The target was a cytoplasmic protein from Thermodesulfobacteriota: MKKNRTAIFAFKGNPICFVHVLLNAIDLHEKKAEVKIILEGEATKLIAELRKSEHSLHVLYEKAKELNLIDAVCRACAMKMGVLEVAETEGFRIADDMKGHAGMAPYLAQGYEIITL

The starting binder was this nanobody, numbered sequentially along its chain: QVQLVESGGGLVQAGGSLRLSCAASGFTLSPQPNWWYRQAPGKEREWVAAIIPIGDRIWYADSVKGRFTISRDNAKNTVYLQMNSLKPEDTAVYYCNVFDMEATTDQYYYWGQGTQVTVSA

This is the structural model for those sequences.
Amino acid sequence: MKKNRTAIFAFKGNPICFVHVLLNAIDLHEKKAEVKIILEGEATKLIAELRKSEHSLHVLYEKAKELNLIDAVCRACAMKMGVLEVAETEGFRIADDMKGHAGMAPYLAQGYEIITL
Amino acid sequence: QVQLVESGGGLVQAGGSLRLSCAASGFTLSPQPNWWYRQAPGKEREWVAAIIPIGDRIWYADSVKGRFTISRDNAKNTVYLQMNSLKPEDTAVYYCNVFDMEATTDQYYYWGQGTQVTVSA
């Protein structure tokens, strides 16, 4: 199996952008690649939106959670977007290693290729 | 303009079957994600079945696995939900939904108006 490690840092809160994050992460996972999603910036607010069963992306979001593809939520960003408590209730790891933000450096140190969306 | 029109709902006795259709116009269903959702009175809308553009994956909610089948006819631009072994708990308004992954406007997903399914004991 080819050794691929991808960390997708999702910044944009636009569902049109985020659907591509979810589909690519699920596709990579199905093809046996190692993939992680890190929620940053405005994308953190999607936690509160996509957990609702009536959102059209809900099923993709729940699948990504079931597969443990969402690796971390940025603490500072989640606080700014008002969703930190939701992220904690959902059981996400809250990352704050870069002065309260989720840093890319730990993923680079582990051999991940960084993709931002 | 995009329209999704569901049909095929009705009243059926427990154990019966119905076939729902969702015909799309102004929008091509393939290869976009297509979903069936349902909403029972006083409850939140919940997803039921999905056809996903990842290797033609099909997903079902646990409550309907083995009883419901989603399919799509690309030539007719229509998605279907075959519902077998119906239970009173399946009583709900059923909606189809599509997400436009290529939207260039702020309109990126569409709901139909729904079709009522009522399952009597």

Everything said here about structures and binding comes from computational prediction, not from measurement.

The first variant was I52S, in CDR2, where the binder's isoleucine rested against the target's L60. Per the predictions, the mutation appeared to compromise binding severely, so the starting design remained our baseline, the best design so far. No reliable pose emerged, but serine was probably too small and polar to cover a leucine.

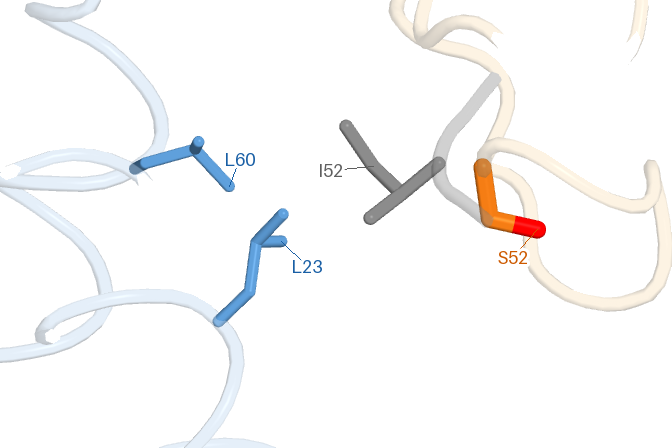
I52S laid onto the earlier design's pose near target L23 and L60, with the old side chain gray, the new one orange and target residues blue. The close-ups each come from a single predicted structure, whose polar contacts are dashed; the text follows the consensus of the predictions, so the two can differ.

Next came M101Y, in CDR3, replacing a methionine that lay against target V19, H20 and L23. Were the binder to take it on, the expected result would be weaker binding. The variant could not be placed with confidence; perhaps a rigid ring could not follow a surface that flexible methionine fitted.

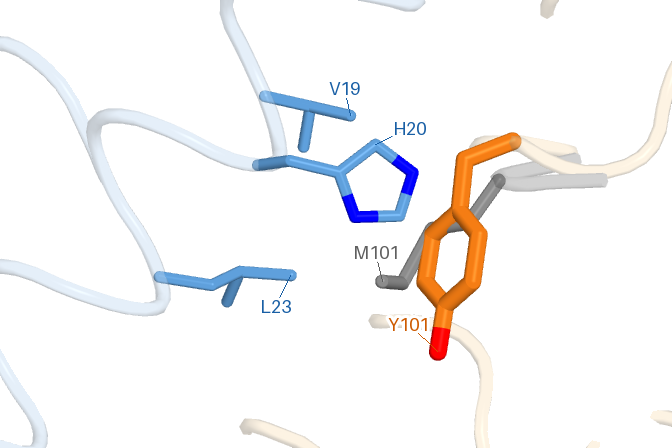
M101Y beside target V19, H20 and L23.

W59F changed a CDR2 tryptophan that spanned the target's I26, V59, L60 and K63. The model said this greatly weakened the interface. It gave no dependable pose, though we might infer that phenylalanine lacked the breadth to cover that patch.

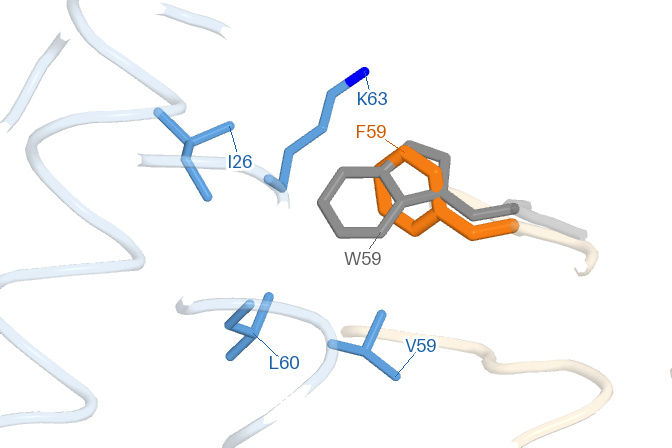
W59F with target I26, V59, L60 and K63.

Back in CDR3, Y108M replaced a tyrosine sitting on target P15 and I16. In the predictions, it appeared to be neutral, and the baseline stayed. Methionine reached the same residues, although binder A103 lost touch with target I16. Nonpolar contact seemed to matter more here than the ring or its hydroxyl.

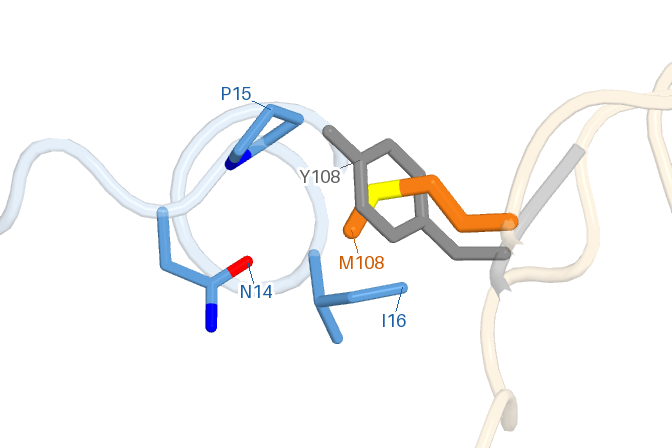
Y108M near target N14, P15 and I16.

One variant combined W59M, at that broad tryptophan, with F99L, at a CDR3 phenylalanine nestled among target P15, I16, V19 and L57. Taking on both would bring a large predicted loss of binding. The pose was uncertain. Both mutations traded aromatic rings for smaller side chains, possibly leaving gaps, but their effects could not be separated.

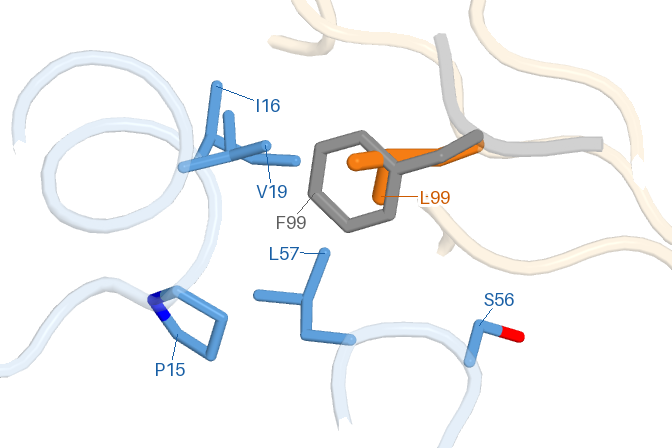
F99L among target P15, I16, V19, S56 and L57.

R57A removed a CDR2 arginine that formed a salt bridge with target E30. The model said the interface stayed about as strong, and the baseline was unchanged. Alanine made no lasting contact, which suggested that the bridge added little, as often happens when water competes for the charges.

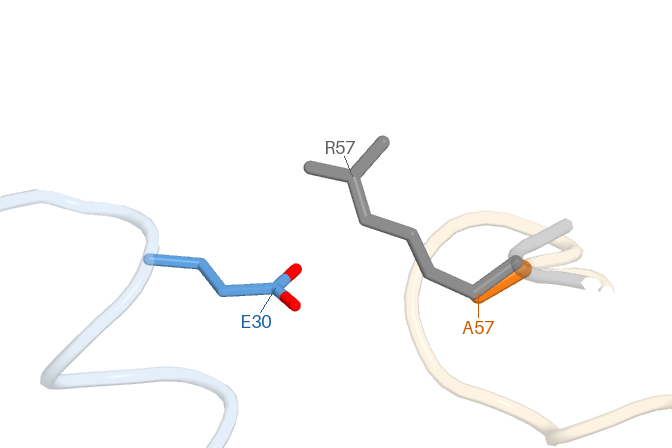
R57A and target E30.

F99Y added a hydroxyl to the ring lying among target P15, I16, V19 and L57. By the computation, this appeared to compromise binding badly. There was no trustworthy pose to inspect, but burying a hydroxyl among nonpolar side chains would likely have been costly.

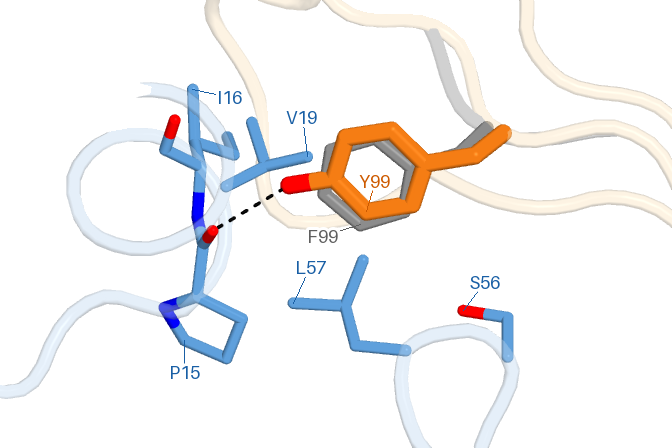
F99Y with target P15, I16, V19, S56 and L57.

Y109S altered a CDR3 tyrosine that leaned on target S56. Were the binder to adopt it, the predicted result would be improved binding, and this variant became the baseline. The new serine hydrogen-bonded to S56. A small polar side chain plausibly fitted beside that target serine more easily than a bulky ring.

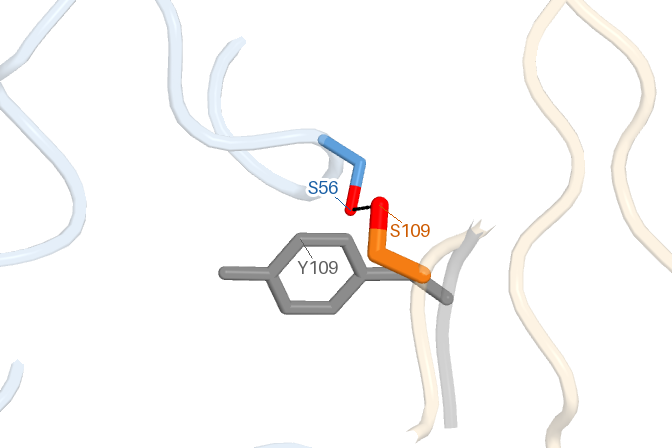
Y109S beside target S56.

On that baseline, F99E put glutamate in place of the ring contacting target P15, I16, V19 and L57. The model said the interface became far weaker, and it settled on no convincing pose. Presumably this hydrophobic patch offered a charge nothing in return for the water it would have to shed.

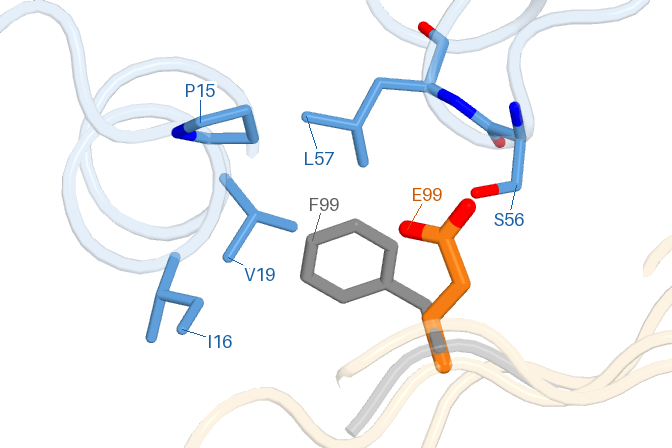
F99E laid onto the earlier design's pose, with target P15, I16, V19, S56 and L57.

I54R swapped out a CDR2 isoleucine touching target L23, I26 and D27. Per the predictions, it appeared to compromise binding. Both the new arginine and binder R57 formed salt bridges with target D27, but the isoleucine's packing was gone, as was a backbone hydrogen bond from binder M101 to target H20. The charge pairs apparently did not repay those losses.

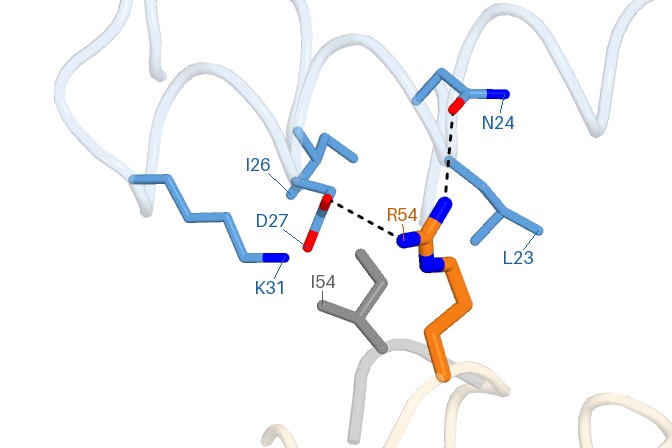
I54R near target L23, N24, I26, D27 and K31.

Another variant paired P33I, at a CDR1 proline with no consistent target contact, with N97Q, at a CDR3 asparagine that only grazed target S56. Together they were expected to improve binding, and both joined Y109S in the baseline. I33 brushed target V19, L23 and L60, while Q97 still just reached S56. Meanwhile, packing was lost between binder W35 and target L60, binder I54 and target I26, and binder W59 and target V59. These contacts did not explain the gain, and neither mutation could be credited alone.

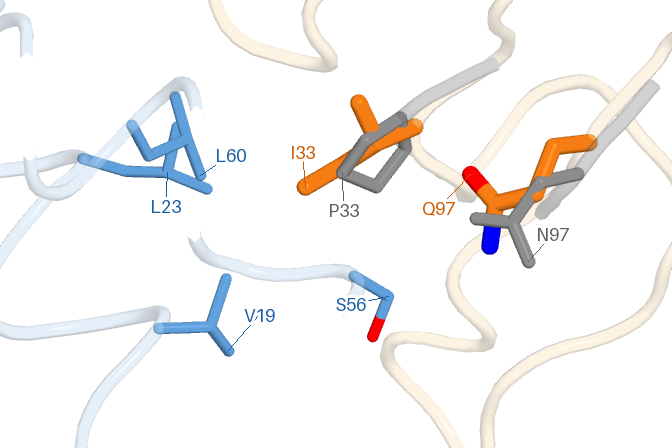
P33I and N97Q with target V19, L23, S56 and L60.

A103Y enlarged a CDR3 alanine that sat against target I16. The model said this weakened the interface. Tyrosine touched the same isoleucine and found no further partner, so the contacts left the decline unexplained.

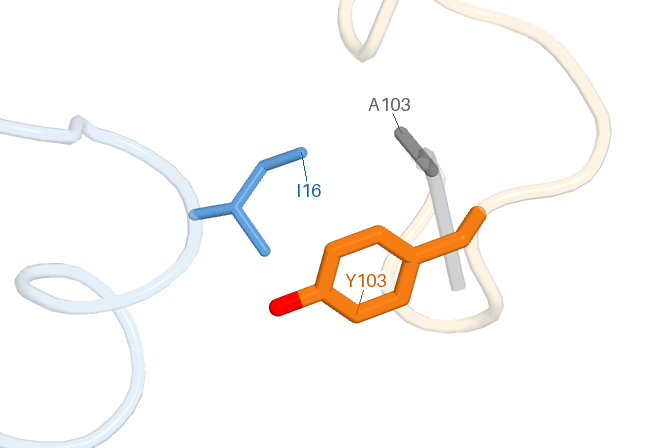
A103Y beside target I16.

P53L replaced a CDR2 proline resting on target L23. In the computation, binding appeared to suffer. Leucine kept no stable contact, binder I54 let go of target L23 and D27, and binder M101 left target V19. Binder W35 and Y37 did gain hydrogen bonds to the target's backbone, and W35 regained target L60. Proline may have held the loop in the shape its neighbors needed.

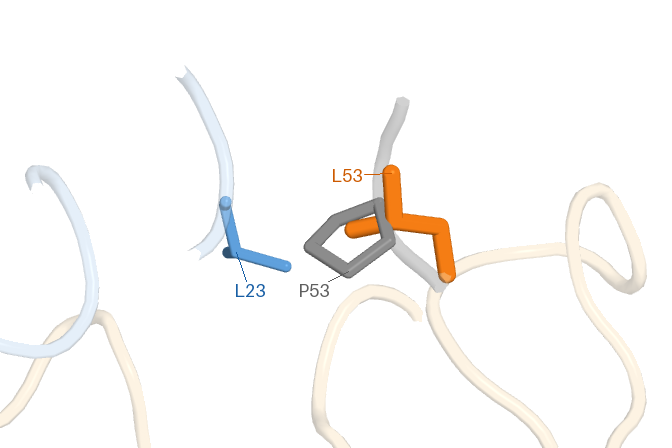
P53L and target L23.

S109Y put tyrosine back where the serine, in the current baseline, only lightly touched target S56. Were the binder to revert, the modelled result would be weaker binding. Tyrosine packed against S56 again, and binder F99 now did too. Since serine was preferred even without its earlier hydrogen bond, its small size may have been the real advantage.

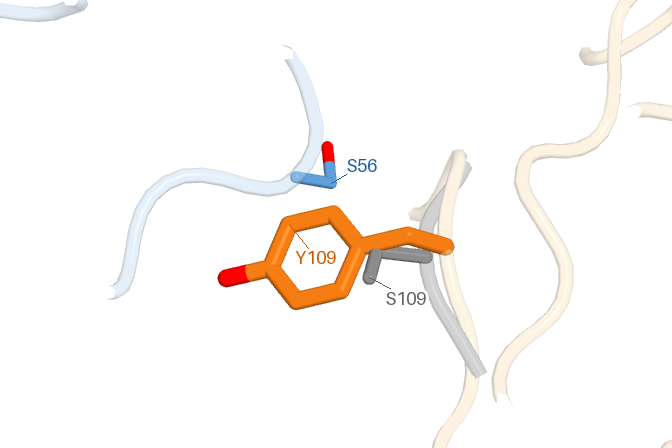
S109Y beside target S56.

W35Q changed a CDR1 tryptophan lying against target V59. The model said this strengthened the interface, and the mutation was carried into the baseline. Glutamine hydrogen-bonded to the backbone of target S56, binder Y37 bonded to the backbone of target H55, and binder I52 settled onto target L60. The slimmer polar side chain probably let the surfaces fit better, outweighing a new approach between like charges, binder E44 and target E54.

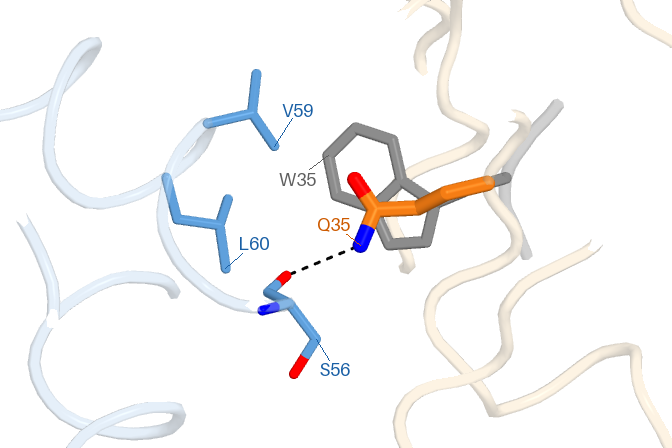
W35Q near target S56, V59 and L60.

Then I54Q, at the isoleucine on target L23, I26 and D27, came together with Y108W, at the tyrosine on target P15 and I16. Per the predictions, the pair appeared to compromise binding severely. Q54 touched L23 and hydrogen-bonded to its backbone but no longer reached I26 or D27, and binder P53 lost L23. W108 kept the tyrosine's partners, while binder F99 gained target I16. Poorer CDR2 packing was a plausible cause, echoing I54R, though the larger tryptophan could also have contributed.

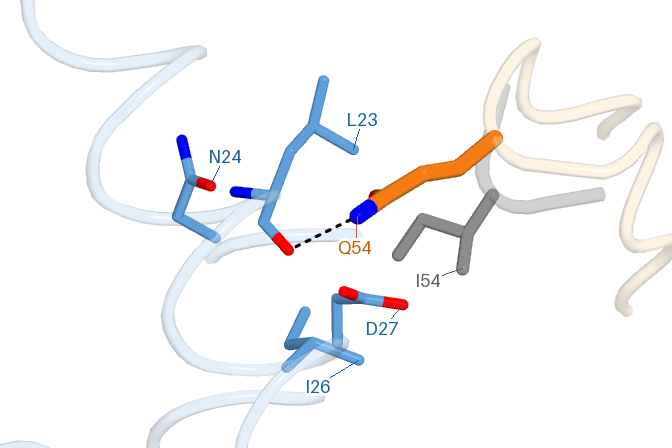
I54Q with target L23, N24, I26 and D27.

The best design overall therefore carried P33I, W35Q, N97Q and Y109S: QVQLVESGGGLVQAGGSLRLSCAASGFTLSPQINQWYRQAPGKEREWVAAIIPIGDRIWYADSVKGRFTISRDNAKNTVYLQMNSLKPEDTAVYYCQVFDMEATTDQYSYWGQGTQVTVSA

It was predicted to bind far better than the starting nanobody, with moderate confidence in the modelled interface.

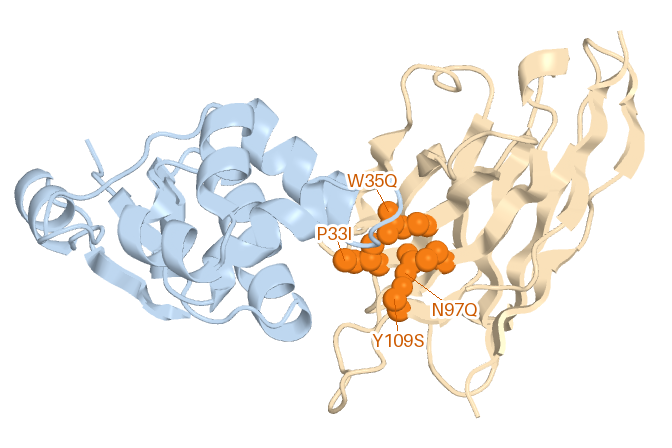
The whole final complex, with the target pale blue, the binder pale orange and side chains that differ from the start as orange spheres.

So what did this target want from a binder? The predictions favored close hydrophobic cover of its helices: binder F99 on target P15, V19 and L57, and binder W59 across target I26, V59, L60 and K63. Around those, they favored the binder's I52 on target L60, its P53 and I54 by target L23, and its flexible M101 over target V19 and L23. At the target loop containing H55 and S56, they preferred polar partners of modest size, with binder Q35 bonding to the backbone alongside framework Y37, and a small serine at binder position 109. The binder's I33 and Q97 were favored as a pair, while position 57 tolerated alanine and position 108 methionine.

The predictions argued against adding a hydroxyl or a charge at binder position 99, shrinking 52 or 59, giving up the proline at 53, and placing tyrosine at 101, 103 or 109. They also argued against trading the nonpolar packing at 54 for a salt bridge.